# Designing a minibinder against a ribonuclease P protein

The target is the ribonuclease P protein component from Candidatus Wolfebacteria: MLQKFFRLPIQEWMKDKKSKTIAIKGNFFIVRKRENGKNFSRFGVLASAKVFRGAVKRNRIKRKIFEAIRVSGLCQIPGKDILISVLPVAAGLPEEKIMESLPIILEKI

The starting binder has 89 residues: SRRREIRRLKREIRDNKEDVKDYKLEKLLAKDVIKLFKRNAKTASGSRKRELRRDIREFREWKKISILGIKETKRRVVRLKRELARVNQ

Two binder helices meet the target. The first runs past the target's Arg58, its Ser48–Ala49 loop, and strands bearing Ala23, Ile30, Arg32 and Leu46. The second faces the target's Lys25, Leu87 and Pro88. The site thus mixes positive charges with nonpolar patches.

All structures and binding effects here are computed estimates, and none has been tested experimentally. Each design modifies the current lead, initially the starting binder.

## 1. L28N

Binder Leu28, on the first helix, only grazes target Met14. With asparagine there, predicted affinity is essentially unchanged, and the swap is dropped. Asn28 is just as peripheral, which suggests that little depends on this nonpolar contact.

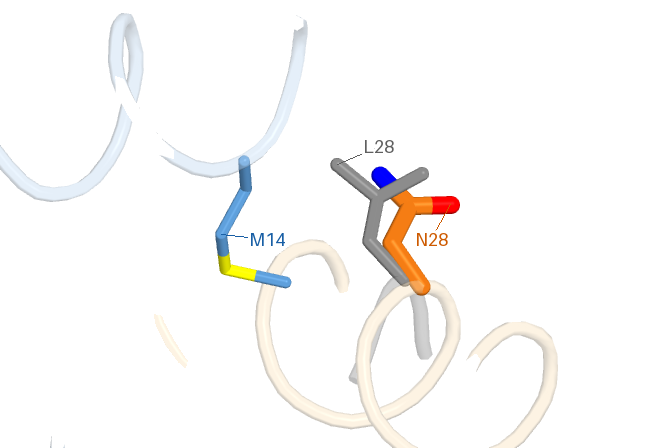
L28N beside target Met14, with the old side chain gray, the new one orange and target residues blue. Dashes in these pictures mark polar contacts in a single prediction; only those that persist from model to model count as bonds in the text.

## 2. L29W

The neighboring Leu29 rests against target Arg32. Tryptophan here scores far below the current lead. The indole touches target Met14, Ile30, Arg32, Leu46 and Leu83 and hydrogen-bonds to Ser85, but binder Phe37 loses target Ala23. The large ring may wedge the helix out of position despite its extra contacts.

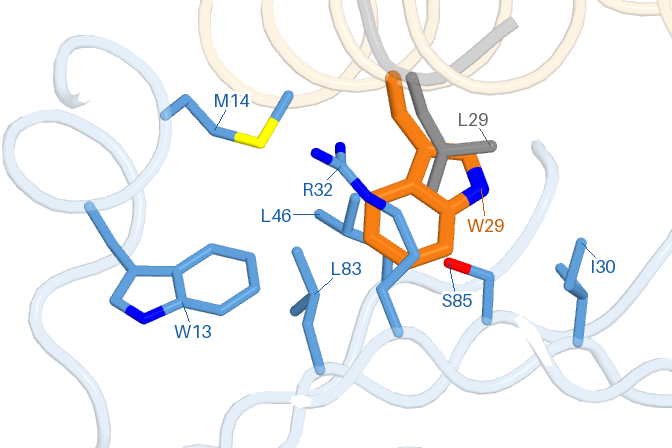
L29W among target Met14, Ile30, Arg32, Leu46, Leu83 and Ser85.

## 3. W62Y

On the second helix, Trp62 lies against target Leu87 and Pro88. Tyrosine gives higher predicted affinity, and this design becomes the current lead. Tyr62 keeps both partners, while binder Ile65 reaches target Pro88 and binder Leu36 eases off target Ala23. A smaller side chain may let the second helix settle better.

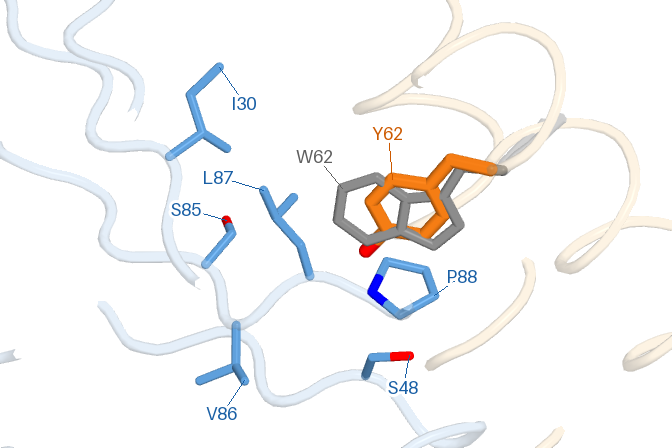
W62Y near target Leu87 and Pro88.

## 4. F59Q

Binder Phe59 sits among target Lys25, Ile30 and Leu87. The glutamine version is less likely to bind, by the model. Gln59 merely brushes Ile30 and Leu87, and binder Ile65 loses target Pro88. A flexible amide probably cannot cover this nonpolar patch as a phenyl ring does.

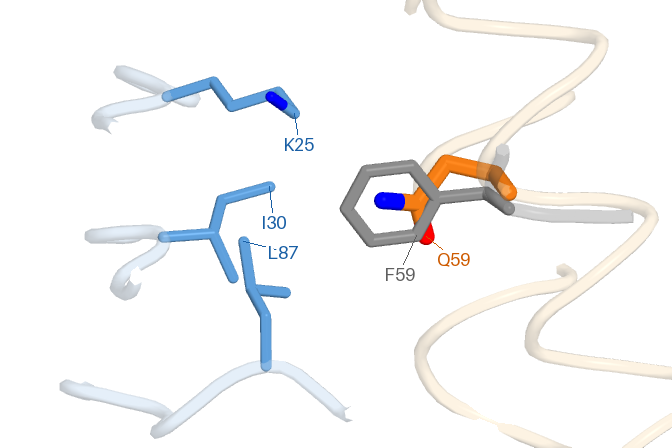
F59Q with target Lys25, Ile30 and Leu87.

## 5. L36W

Binder Leu36 now has only glancing contact with target Thr21 and Ala23. Tryptophan scores level with the current lead and is not kept. It hydrogen-bonds to the target's Thr21 backbone and covers Ile22 and Ala23, while binder Phe37 shifts from Ala23 to Lys25. The changes may simply offset one another.

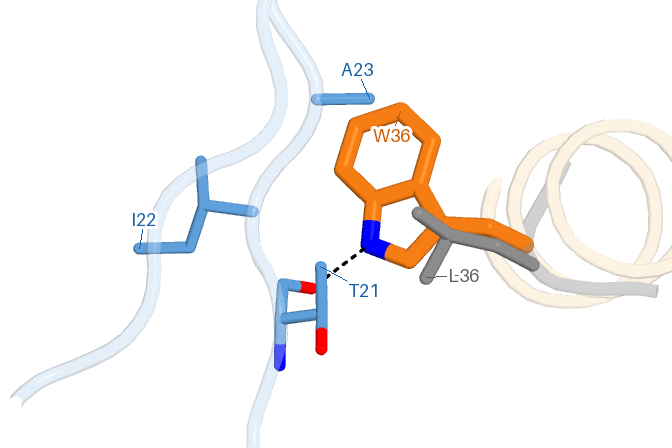
L36W beside target Thr21, Ile22 and Ala23.

## 6. Y23D

Binder Tyr23 leans on Ala49 in a target loop. With aspartate, predicted affinity is lower. Asp23 hardly reaches Ala49, and binder Glu26 loses its hydrogen bonds to target Ser48 and the Ala49 backbone. The ring likely steadies this polar network, a job that a short acid does poorly even on a basic target.

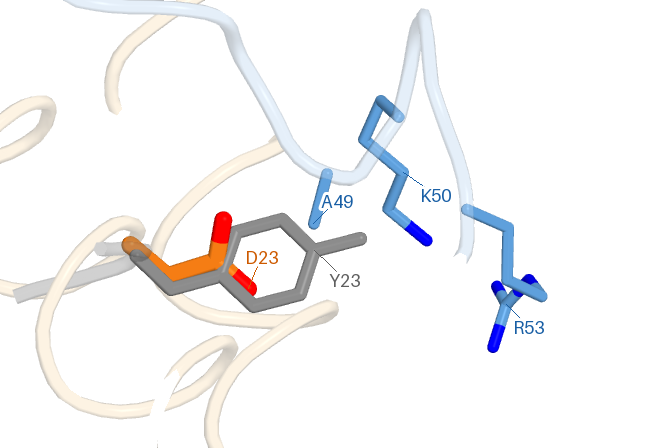
Y23D near target Ala49, Lys50 and Arg53.

## 7. V33I/D55W

Binder Val33 contacts target Ile30, and binder Asp55 forms a salt bridge with target Lys25. Swapping both leaves predicted affinity about where it was, so the current lead stands. Ile33 adds target Arg32, while Trp55 lies against Lys25 without the charge pairing. Both swaps may be harmless, or their effects may cancel.

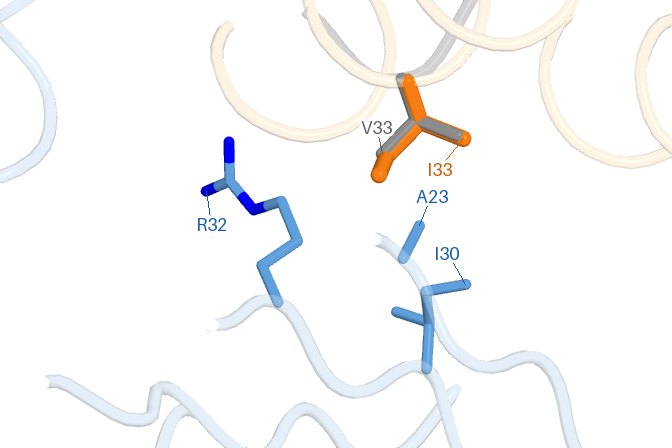
V33I near target Ala23, Ile30 and Arg32.

## 8. L25Y

On the first helix, Leu25 touches target Gln11 and Leu46. Tyrosine scores below the current lead. Its ring meets target Ile10, Met14 and Leu46, while binder Ile65 loses target Pro88. The binder may have shifted, but the local contacts do not explain the drop.

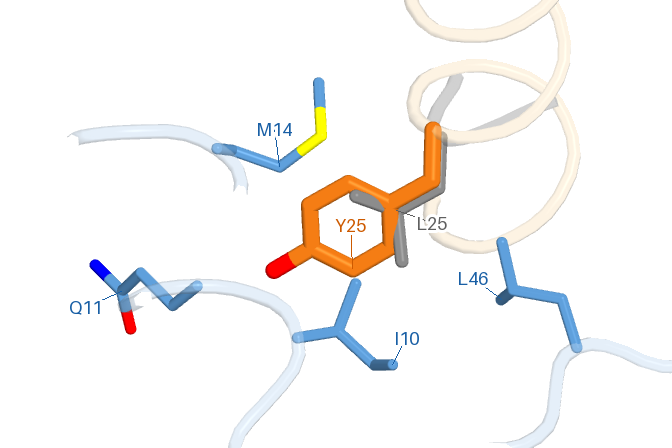
L25Y among target Ile10, Gln11, Met14 and Leu46.

## 9. Y23W/D32R

Binder Tyr23 rests on target Ala49, while binder Asp32 skims target Met14 and Arg32. By the model, the double swap is about as likely to bind as the current lead, which stays. Trp23 covers target Ala49 and Lys50, plausibly preserving the ring's role. The new arginine hydrogen-bonds to the target's Met14 backbone but brings positive charge near Lys17, and binder Ile65 loses target Lys50 and Pro88.

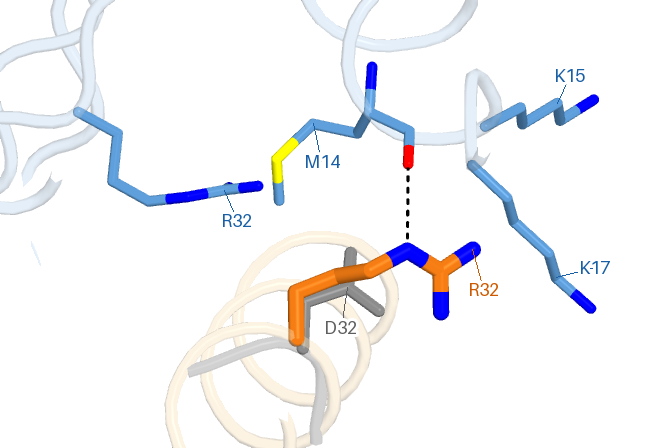
D32R near target Met14, Lys17 and Arg32.

## 10. E18S

Binder Glu18 makes only marginal contact with target Arg58. Predicted affinity is higher with serine, and the swap is carried forward. Ser18 hydrogen-bonds to Arg58 through both side chain and backbone. Binder Asp15 also meets target Gly54, and binder Arg76 moves away from the like-charged target Arg53. A short hydroxyl side chain seems to allow a closer approach than the long acid.

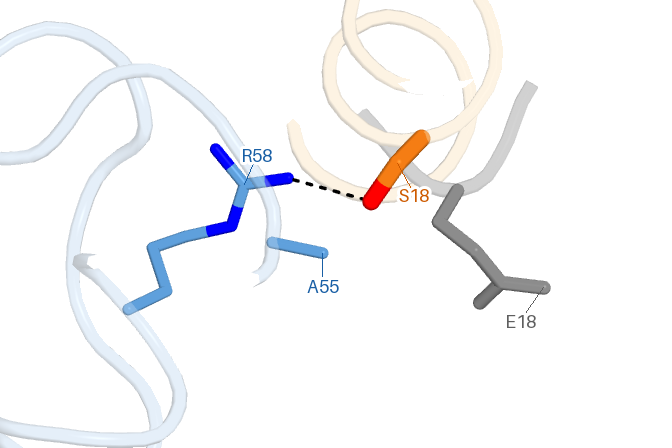
E18S beside target Ala55 and Arg58.

## 11. D22T/L28I

Binder Asp22 forms a salt bridge with target Arg58, and binder Leu28 now rests on target Met14. This design scores above the current lead and replaces it. Thr22 hydrogen-bonds to Arg58 and adds contact with target Ala49, and Ile28 stays on Met14, though binder Arg76 returns near target Arg53. Threonine's hydroxyl and methyl may suit this mixed surface, but the two swaps are not separated here.

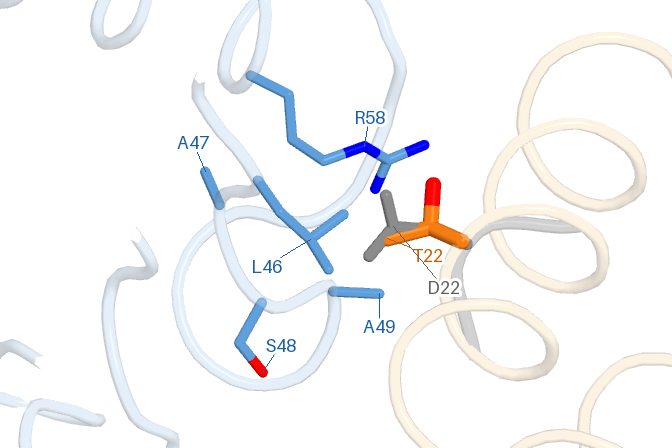
D22T near target Ser48, Ala49 and Arg58.

## 12. E58G

The binder's Glu58, on the second helix, pairs with target Lys25. Glycine makes no real difference to predicted affinity and is not adopted. Gly58 has no lasting target contact, so this salt bridge appears dispensable, perhaps because binder Asp55 serves the same lysine.

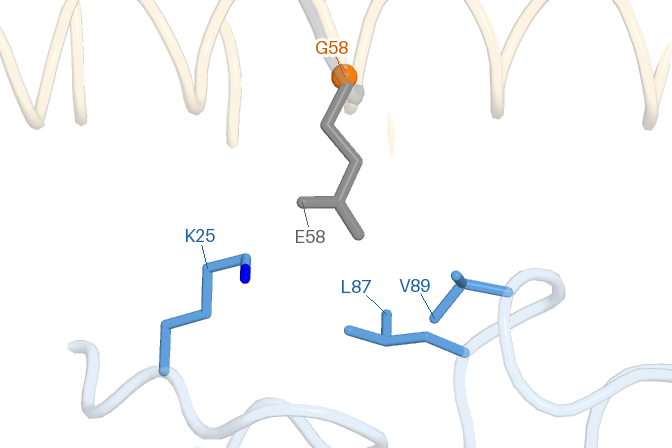
E58G near target Lys25, Leu87 and Val89.

## 13. D19Y/V33Y

Binder Asp19 forms salt bridges with target Arg53 and Arg58, touches Ala49 and hydrogen-bonds to the Gly54 backbone. Binder Val33 contacts target Ile30 and Arg32. With tyrosine at both, the design is far less likely to bind, by the model.

Tyr19 keeps the Gly54 bond but neither salt bridge, binder Ser18 loses its bonds to target Arg58, and Tyr33 extends to target Ala23. Disruption around the arginines is a plausible cause, although bulk at position 33 may contribute.

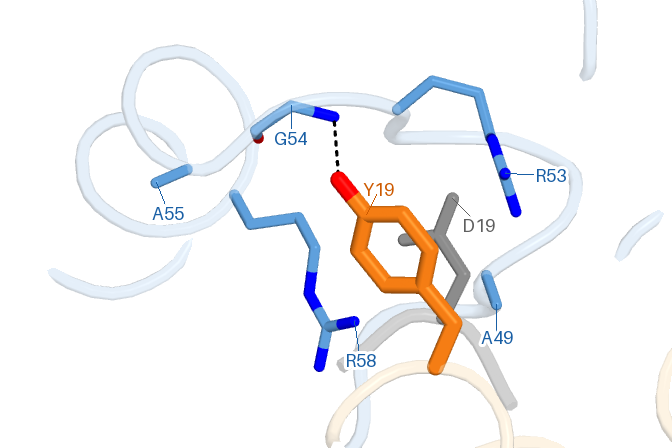
D19Y among target Ala49, Arg53, Gly54 and Arg58.

## 14. D55W

Binder Asp55, salt-bridged to target Lys25, is now swapped alone. The design scores on a par with the current lead and is set aside. Trp55 lies along the lysine, and binder Phe37 gains target Ile30. With binder Glu58 still present, this charge also seems optional.

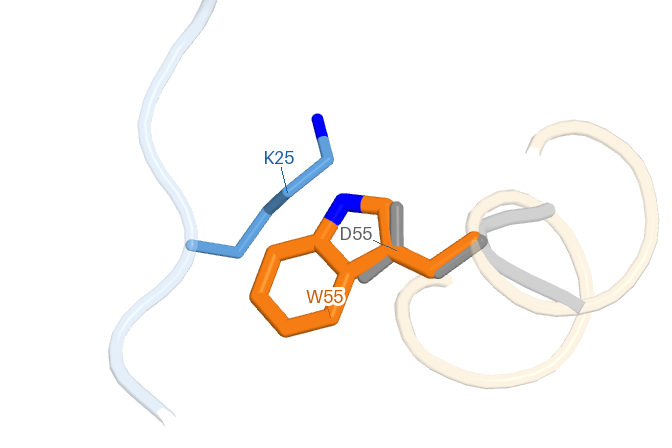
D55W beside target Lys25.

## 15. L25W/L29N

Binder Leu25 contacts target Leu46, while binder Leu29 lightly touches target Met14, Arg32, Leu46 and Ser85. Predicted affinity holds steady with both swaps, and neither is kept. Trp25 spreads over target Ile10, Gln11, Met14 and Leu46, and Asn29 hydrogen-bonds to target Arg32 and Ser85. Size alone therefore cannot explain the result with Tyr25, though Asn29 may be compensating here.

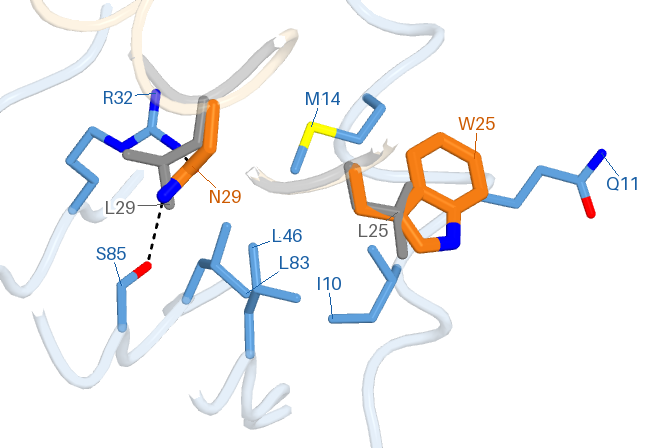
L25W/L29N among target Ile10, Met14, Arg32, Leu46 and Ser85.

## 16. I28L/E58V

Binder Ile28 sits on target Met14, and binder Glu58 pairs with target Lys25. The design scores about the same as the current lead, which remains. Both new side chains only graze those partners. Since restoring Leu28 has no evident cost here, Thr22 probably supplied most of the gain in design 11.

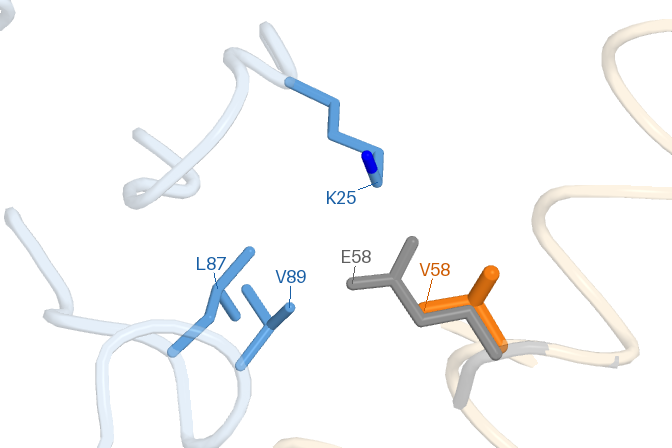
E58V near target Lys25, Leu87 and Val89.

## 17. Y62S

Binder Tyr62 covers target Leu87 and Pro88. With serine, the design is no more or less likely to bind, by the model, and tyrosine stays. Ser62 retains only Pro88. The earlier gain at this position may thus owe more to removing tryptophan's bulk than to tyrosine itself.

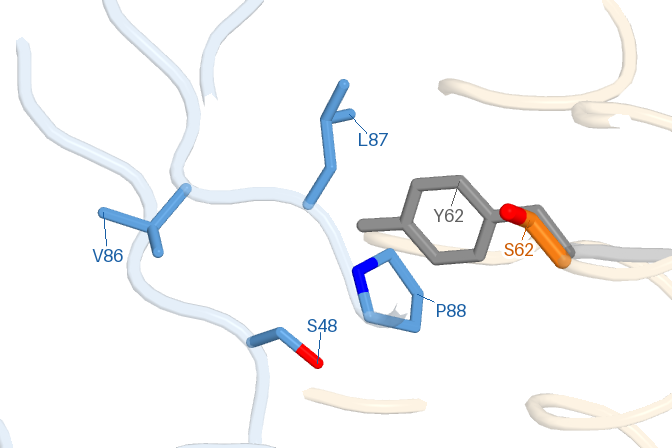
Y62S near target Leu87 and Pro88.

## 18. V33A

Binder Val33 lies against target Ile30 and Arg32. Alanine leaves predicted affinity much the same and is not carried forward. Ala33 scarcely touches Arg32, and binder Asp32 and Phe37 lose target Lys17 and Ala23, respectively. New contacts from binder Leu29 to target Arg32 and Leu83 may make up the difference.

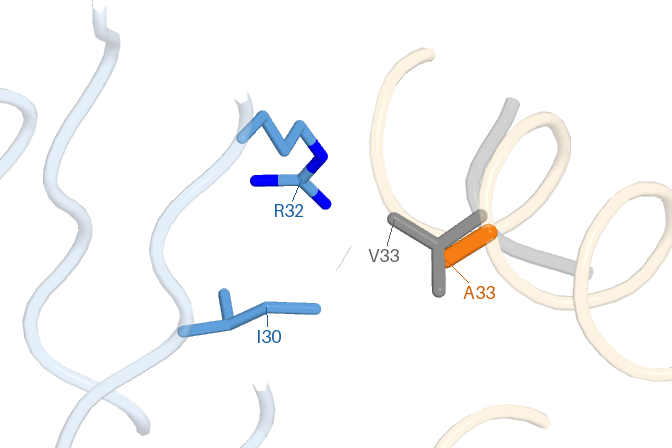
V33A beside target Ile30 and Arg32.

## What this target wants

The best design overall is design 11, which carries E18S/D22T/L28I/W62Y and scores far above the starting binder, with a confidently predicted interface.

Its sequence is: SRRREIRRLKREIRDNKSDVKTYKLEKILAKDVIKLFKRNAKTASGSRKRELRRDIREFREYKKISILGIKETKRRVVRLKRELARVNQ

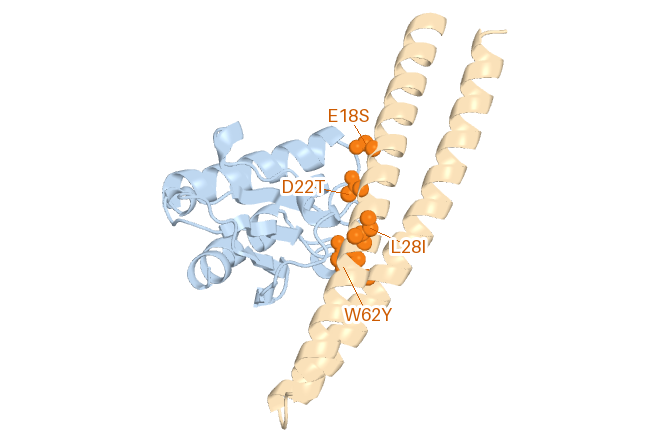
The final complex, with the target pale blue, the binder pale orange and side chains that differ from the start as orange spheres.

Around target Arg53 and Arg58, the predictions favor short hydrogen-bonding side chains on the binder: Ser18, probably Thr22, and a retained Asp19 that pairs with both arginines. They favor a ring at binder position 23 over target Ala49, alongside Glu26, which bonds to that loop. On the second helix, they favor Phe59 against target Ile30 and Leu87, and something smaller than tryptophan at 62.

Binder positions 28 and 36 look permissive, and 33 accepts small or branched nonpolar side chains. Either Asp55 or Glu58 can go, although removing both is untested.

The predictions argue against Trp29, Asp23, Gln59, Tyr25 as a lone swap, and Tyr19 together with Tyr33. In these models, extra contacts or extra negative charge do not reliably help, and side chains that fit without disturbing their neighbors tend to fare better.